# A nanobody against an MqsA family antitoxin

The surface this nanobody covers has three parts: a loop near the target's N-terminus, two stretches of β-strand, and the beginning of a helix. The target is a bacterial MqsA family antitoxin from a type II toxin-antitoxin system, possibly just one domain of it. All structures and binding effects here are computed, and none has been tested by experiment.

Target sequence: MKNNYGDCMYCGGHILEKHDRVDYRYHGQLFIMENVPTGICTQCGEKFLTAKISKKLEKEASKCHKPSKMVAIPVISIAA

Starting nanobody: QVQLQESGGGLVQAGGSLRLSCAASGRTDSINIMGWFRQAPGKEREFVAAIFWRGGSTNYADSVKGRFTISRDNAKNTVYLQMNSLKPEDTAVYYCAALADGYGGYYTPYWGQGTQVTVSS

Modelled complex:
Amino acid sequence: MKNNYGDCMYCGGHILEKHDRVDYRYHGQLFIMENVPTGICTQCGEKFLTAKISKKLEKEASKCHKPSKMVAIPVISIAA
Amino acid sequence: QVQLQESGGGLVQAGGSLRLSCAASGRTDSINIMGWFRQAPGKEREFVAAIFWRGGSTNYADSVKGRFTISRDNAKNTVYLQMNSLKPEDTAVYYCAALADGYGGYYTPYWGQGTQVTVSS
Repeated sequence: MKNNYGDCMYCGGHILEKHDRVDYRYHGQLFIMENVPTGICTQCGEKFLTAKISKKLEKEASKCHKPSKMVAIPVISIAA
Repeated sequence: QVQLQESGGGLVQAGGSLRLSCAASGRTDSINIMGWFRQAPGKEREFVAAIFWRGGSTNYADSVKGRFTISRDNAKNTVYLQMNSLKPEDTAVYYCAALADGYGGYYTPYWGQGTQVTVSS
């Protein structure tokens, strides 16, 4: 099972590419980016994004696209 | 952005030695690990060696332990691979790699262009 990441440089384990959900903050706004290609080391759990995908996430967040859906996120204030 | 430039490849006889260098430029302050991968014709890219930028811990593939040594010069943002007792099986394109801090706790890999190492019998 090979991918664009090579073996994990931290622990030597295999990195599995998965399409995952990334909660992405850009200029104070939160986005949920779905179907994002990510790498996950199966041995140590470290997570990886290629430079190409990172740039794509930034580009998508910077453009005012019509989202596929909207979700409500609870805001909880902690008393001082 | 991190850019990586390898040098030092070439042709060498079996039993010989070669030293590869990889210089990093760009946003090098985010680098956590540098290392080397290699790819022989018709094979998948495989891990060779890595060195942690902090602390200097090293990791090697079993096939190169005892023969290859990775080292670094942090002032020059450069890592070296000293390859001794070379075998024809070590023939490959050697790629420098770096892992840098990425978004949200992810790490981002960067790759060099590769340098050819050919070991003749």

Numbering runs sequentially along each chain and follows no antibody scheme. Every mutant is built on the best design so far, the incumbent, and compared with it.

## CDR3 and the strands

Changing alanine 97 to leucine, tyrosine 107 to glutamate and threonine 108 to tyrosine, all in CDR3, is predicted to diminish binding sharply. In the starting design, Ala97 rests against the target's Met9. The binder's Tyr107 lies against the target's Tyr10 and Phe48 while pairing its backbone with Lys47 and Leu49, and Thr108 hydrogen-bonds to that Leu49 backbone. The mutant has no reliable modeled pose. Crowding and a charge beside aromatic rings are plausible problems, but the changes cannot be separated.

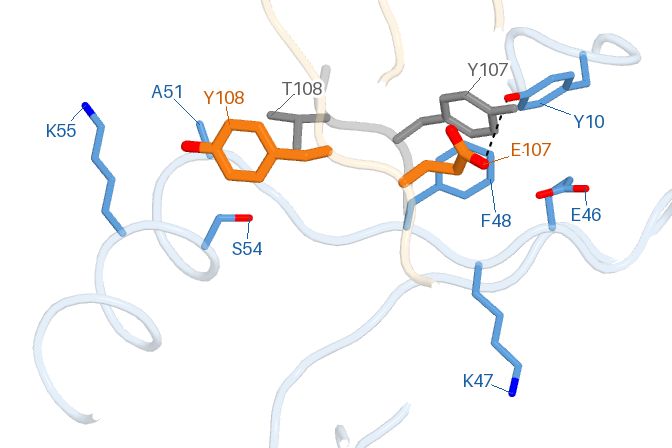
Tyrosine 107 to glutamate and threonine 108 to tyrosine, with old side chains gray, new ones orange and target residues, including Tyr10, Phe48 and Ala51, blue. In every panel, a dashed line is a polar contact in that particular model; the discussion ignores those that don't recur across predictions.

With phenylalanine 52 to leucine in CDR2, plus tyrosine 103 to arginine and tyrosine 107 to leucine in CDR3, predicted affinity is lower. Phe52 normally meets the target's Tyr10, while Tyr103 covers the target's Val22 and Tyr24 and hydrogen-bonds to the backbone of Asp23 and Arg25. Three aromatic rings go at once and the model cannot place the mutant with confidence, so no single change takes the blame.

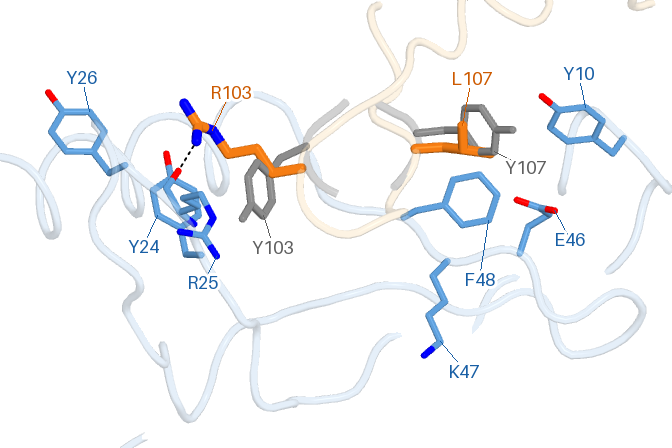
Tyrosine 107 to leucine and tyrosine 103 to arginine, near the target's Tyr10, Tyr24, Arg25 and Phe48.

## CDR1 and the N-terminal loop

Isoleucine 33 to glutamine, in CDR1, scores far below the incumbent for predicted binding. Ile33 sits against the target's Met9 and Tyr10, and with glutamine no convincing complex emerges. A likely reading is that a long polar side chain is costly beside this greasy patch, where its amide would shed water without finding a partner.

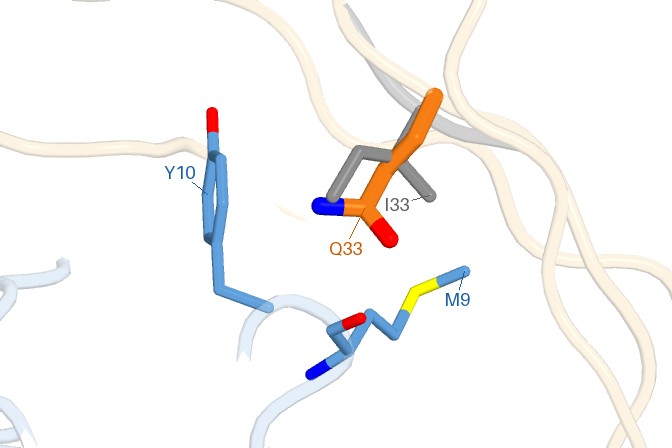
Isoleucine 33 to glutamine, laid onto the earlier design's pose, beside the target's Met9 and Tyr10.

Next door, asparagine 32 to arginine leaves predicted binding essentially unchanged. Either side chain only grazes the target's Tyr10, so the added length and charge apparently find little to work with. The starting design remains the incumbent.

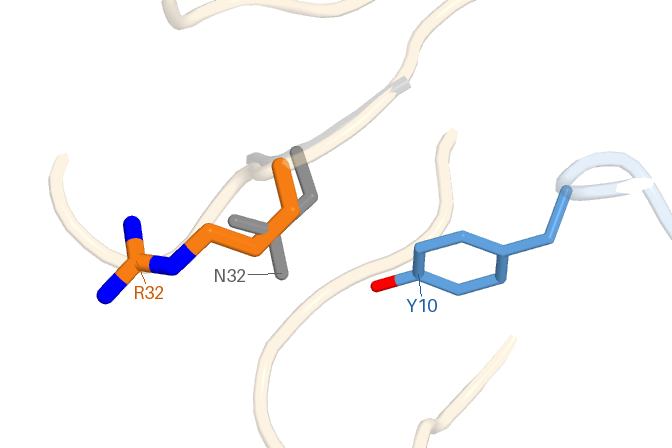
Asparagine 32 to arginine, with the target's Tyr10.

## CDR3 from the strands to the helix

Glycine 104 to serine, in CDR3, is predicted to boost binding, and this mutant becomes the incumbent. Neither residue makes lasting contact with the target here, so contacts do not explain the gain. Serine permits fewer backbone conformations than glycine and might steady the loop.

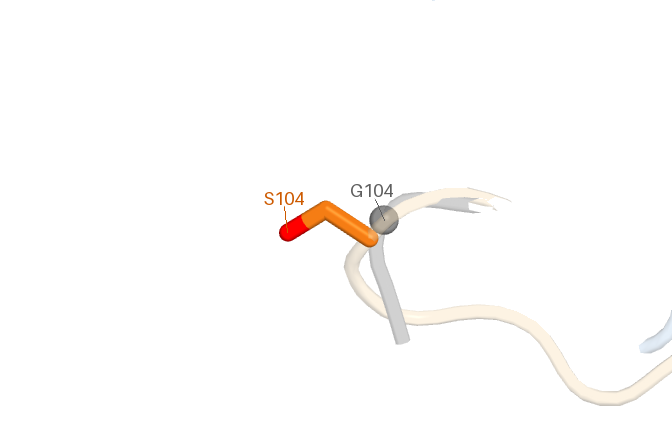
Glycine 104 to serine, with no target residue close enough to be drawn.

Predicted binding is reduced when threonine 108 changes to glutamate. Glutamate still lies against the target's Thr50 and Ala51, but threonine's hydrogen bond to the Leu49 backbone is gone. A new bond from the binder's Tyr107 to the target's Tyr10 does not make up the difference. A short hydroxyl side chain probably suits this junction of strand and helix better than a long, charged one.

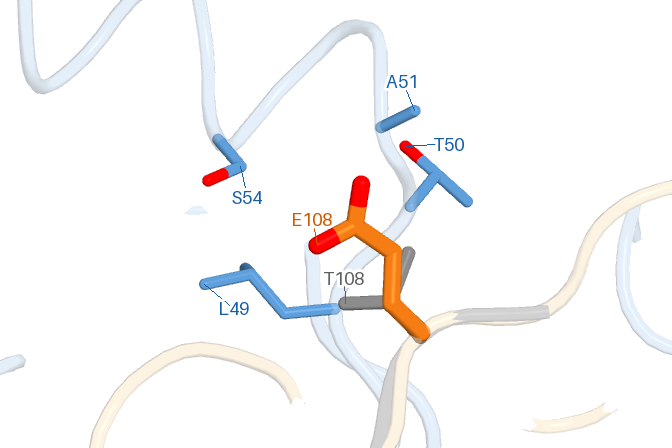
Threonine 108 to glutamate, beside the target's Leu49, Thr50, Ala51 and Ser54.

A mutant with tyrosine 106 to glycine, tyrosine 107 to tryptophan and threonine 108 to asparagine is much less likely to bind, by the model. The incumbent's Tyr106 spans the target's Thr38, Lys47, Phe48 and Leu49, and the next two binder residues hydrogen-bond to that strand's backbone. The mutant finds no dependable pose, perhaps because this whole segment is reshaped at once.

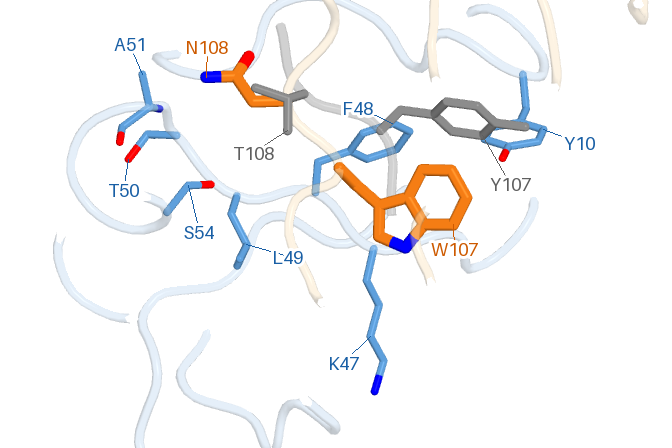
Tyrosine 107 to tryptophan and threonine 108 to asparagine, near the target's Tyr10 and Lys47 through Ala51.

With tyrosine 107 to isoleucine alone, predicted affinity is higher, and the change is carried forward alongside Ser104. Isoleucine keeps the contacts with the target's Tyr10, Glu46 and Phe48 and the backbone bonds to Lys47 and Leu49. Meanwhile, the binder's Asn32 now leans on the target's Tyr10 and hydrogen-bonds to it. Branching at the β-carbon favors an extended backbone, so isoleucine may support the strand pairing while still supplying a nonpolar surface.

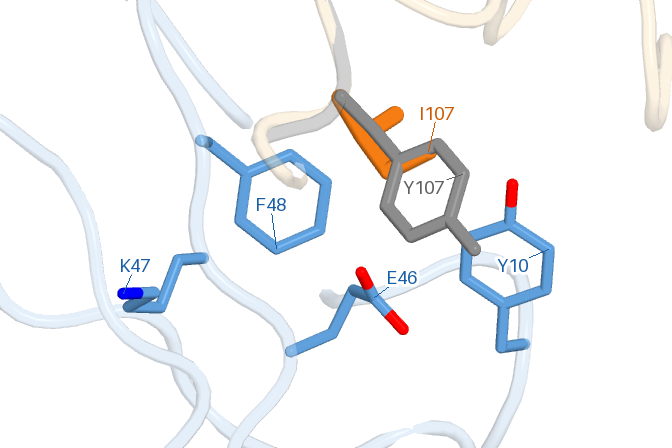
Tyrosine 107 to isoleucine, among the target's Tyr10, Glu46, Lys47 and Phe48.

Combining asparagine 59 to threonine in CDR2 with tyrosine 103 to serine and isoleucine 107 to phenylalanine is predicted to diminish binding greatly. Position 59 loses its faint touch on the target's Met9 and Tyr10. Ser103 retains the target's Tyr24 but gives up Val22 and the hydrogen bonds to Asp23 and Arg25. Phe107 preserves the strand pairing yet leaves the target's Glu46, and the binder's Asn32 eases off Tyr10. These scattered losses seem to outweigh new bonds from the binder's Ser104 and Thr108 to the target's Asp23 and Ser54, respectively.

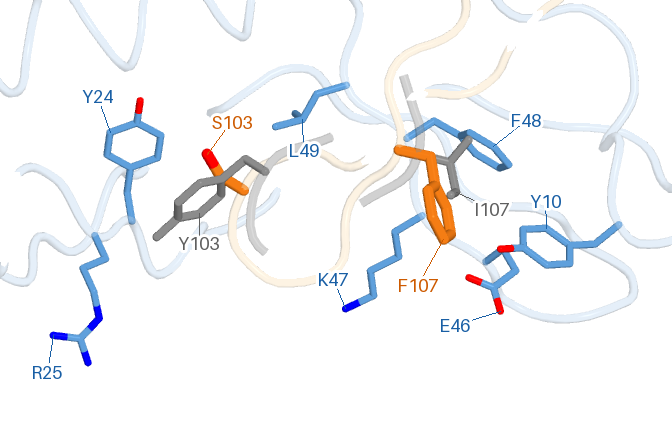
Isoleucine 107 to phenylalanine and tyrosine 103 to serine, with the target's Tyr10, Tyr24, Glu46 and Phe48.

Tyrosine 106 to valine, by itself, leaves predicted affinity far lower. The ring's broad contact with the target's Thr38 and Lys47 through Leu49 gives way to an uncertain pose. With the rest of CDR3 as it stands, valine may be too short to fill that space.

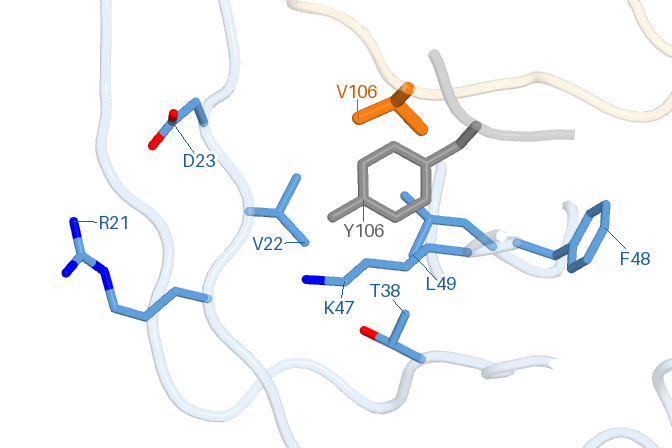
Tyrosine 106 to valine, near the target's Val22, Thr38, Lys47, Phe48 and Leu49.

## The Met9 patch and the Tyr24 strand

Predicted binding is greatly reduced by asparagine 32 to leucine in CDR1, together with leucine 99 to phenylalanine and tyrosine 103 to threonine in CDR3. Leu32 cannot hydrogen-bond to the target's Tyr10 and only brushes it. Phe99 keeps the target's Met9, Tyr10 and Phe48 and adds Cys8, while Thr103 holds only Tyr24. The binder's Ser104 and Pro109 pick up the target's Asp23 and Tyr5, respectively. Lost hydrogen bonds or crowding at 99 could be responsible, and the added contacts evidently do not compensate.

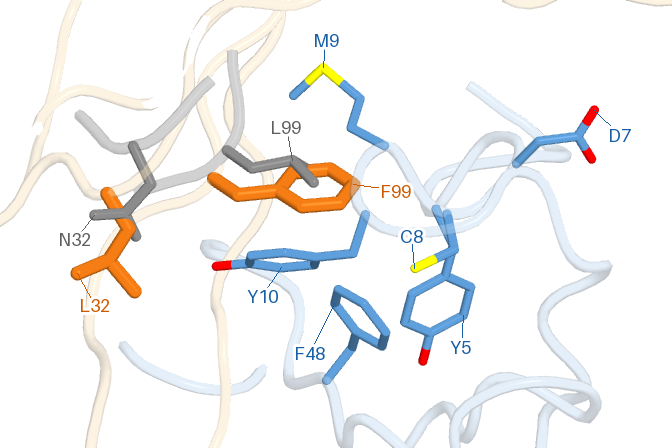
Leucine 99 to phenylalanine and asparagine 32 to leucine, by the target's Cys8, Met9, Tyr10 and Phe48.

Tyrosine 103 to serine, threonine 108 to alanine and proline 109 to valine together score below the incumbent for predicted binding. Unlike proline, valine has a backbone NH, and Val109 forms backbone bonds with the target's Leu49 and Ala51 while meeting Tyr5 and Phe48. The binder's Ser104 also bonds to the target's Asp23 and Arg25. However, Ser103 keeps only the target's Tyr24, and Ala108 loses its bond to Leu49 and most of its contact. The binder's Tyr106 also slips off the target's Phe48, and Asn32 and Ile107 off Tyr10. The losses appear to dominate.

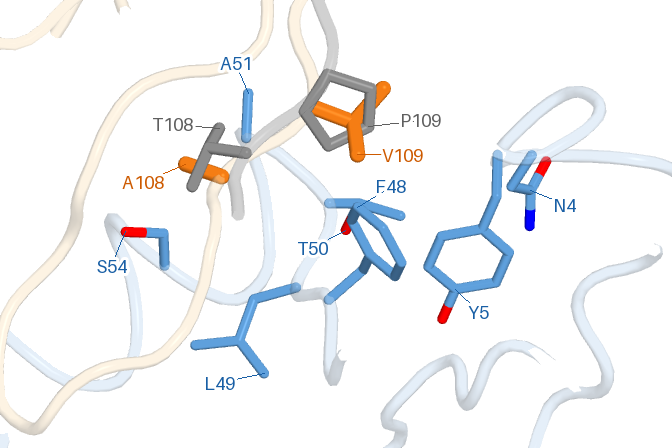
Proline 109 to valine and threonine 108 to alanine, beside the target's Tyr5, Phe48, Leu49, Ala51 and Ser54.

Changing glycine 35 to serine in CDR1, with glycine 105 to asparagine and tyrosine 106 to serine in CDR3, makes the nanobody far less likely to bind, by the model. Gly35 only skims the target's Met9, and Gly105 its Glu46 and Lys47, but side chains there could clash or restrict the backbone. The broad contact of the binder's Tyr106 is also at stake. With no trustworthy pose, the cause stays open.

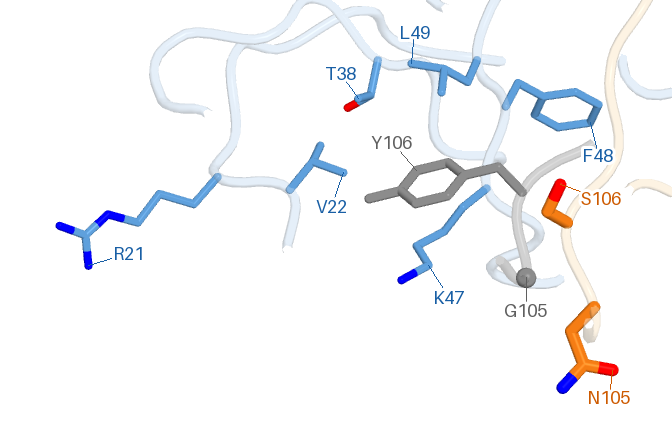
Tyrosine 106 to serine and glycine 105 to asparagine, laid onto the earlier design's pose, near the target's Thr38, Lys47, Phe48 and Leu49.

For tyrosine 103 to glycine alone, predicted affinity is lower. The position loses its hold on the target's Val22 through Arg25, and the binder's Asn32 loosens from the target's Tyr10. A bond from the binder's Ser104 to the target's Asp23 backbone seems too little to replace the ring in this version of the loop.

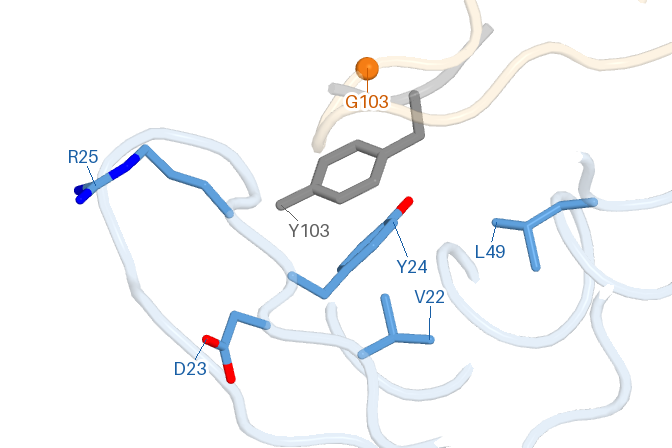
Tyrosine 103 to glycine, alongside the target's Val22, Asp23, Tyr24 and Arg25.

Predicted binding is improved by tyrosine 103 to serine, tyrosine 106 to valine and proline 109 to valine, and all three join the incumbent. Ser103 just grazes the target's Arg25, but the binder's Ser104 and Val106 now cover the target's Tyr24, with Val106 also touching Leu49. Val109 meets the target's Phe48 and pairs its backbone with Leu49 and Ala51. The binder's Thr108 trades its bond to the target's Leu49 for one to Ser54, Ile107 releases the target's Lys47, and Asn32 loosens from Tyr10.

Each of these changes has already appeared in a lower-scoring mutant, so they seem to depend on their neighbors. Compared with the earlier mutant carrying Ser103 and Val109, this one keeps Thr108 and shrinks position 106. CDR3 probably settles into a different fit, in which valine can reach the target's Tyr24 once the ring at 103 is gone.

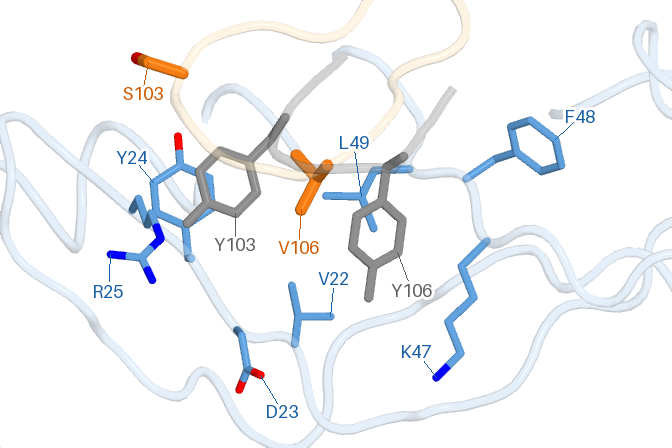
Tyrosine 106 to valine and tyrosine 103 to serine, with the target's Tyr24, Arg25, Phe48 and Leu49.

## The N-terminal loop and the strand edges

Isoleucine 33 to alanine makes no appreciable difference to predicted binding, and the incumbent stays. The contact with the target's Met9 disappears, while the binder's Ser103 and Ile107 gain hydrogen bonds to the backbone of the target's Arg25 and Lys47, respectively. Glutamine's problem may therefore have been its polar bulk more than the missing isoleucine, although it was tried with a different CDR3.

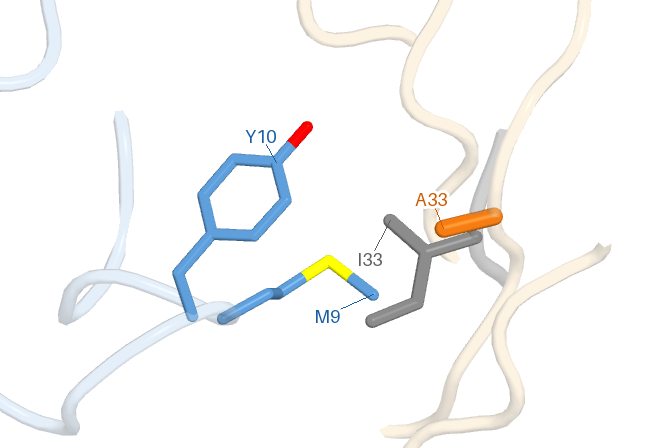
Isoleucine 33 to alanine, next to the target's Met9 and Tyr10.

Serine 104 to alanine, isoleucine 107 to tyrosine and valine 109 to threonine are together predicted to diminish binding severely. Ala104 touches the target's Asp23 but loses serine's contact with Tyr24 and backbone bond with Arg25, although the binder's Ser103 moves onto Tyr24. Thr109 keeps its backbone bonds but leaves the target's Phe48. Tyr107 drops the target's Glu46 and gains bonds to Tyr10 and Lys47. The change at 107 reverses an earlier gain, and weaker nonpolar cover of the target's Phe48 may contribute, but neither effect is isolated.

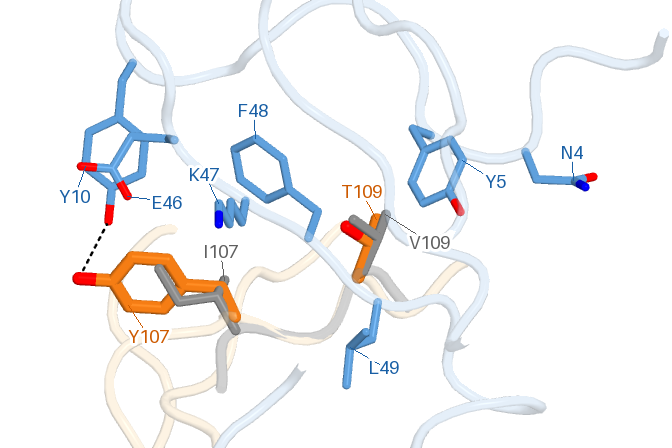
Isoleucine 107 to tyrosine and valine 109 to threonine, near the target's Tyr10, Glu46, Phe48 and Leu49.

## The whole interface

The best design overall carries Ser103, Ser104, Val106, Ile107 and Val109, all in CDR3. Its predicted binding is far above that of the starting nanobody, and its interface is modeled with confidence.

Final sequence: QVQLQESGGGLVQAGGSLRLSCAASGRTDSINIMGWFRQAPGKEREFVAAIFWRGGSTNYADSVKGRFTISRDNAKNTVYLQMNSLKPEDTAVYYCAALADGSSGVITVYWGQGTQVTVSS

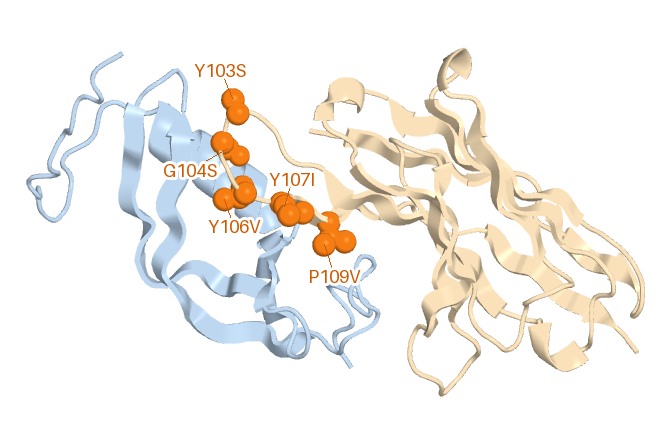
The whole final complex, with the target pale blue, the binder pale orange and side chains that differ from the start as orange spheres.

The predictions favor a CDR3 that pairs its backbone with the target's strand edges: binder position 104 with Arg25, 107 with Leu49, and 109 with Leu49 and Ala51. They favor β-branched, nonpolar side chains at 107 and 109 against the target's Phe48, serine over glycine at 104, and threonine at 108, whose hydroxyl reaches the target's Ser54. Ser103 and Val106 are favored as a set with Val109, whereas removing either original tyrosine alone lowers predicted affinity.

In the modeled complex, the target's Met9 and Tyr10 are covered by the binder's nonpolar Ile33, Phe37, Phe52 and Leu99, though alanine is tolerated at 33. The binder's Tyr110 rests on the target's Ala51, and framework residues Arg45 and Trp111 hold the target's N-terminal loop, but these were never varied.

The predictions argue against glutamine at binder position 33, glutamate at 108 and, more tentatively, a return to aromatic rings at 107. They also warn against trusting extra hydrogen bonds alone, since several mutants gain them and still fall in predicted affinity.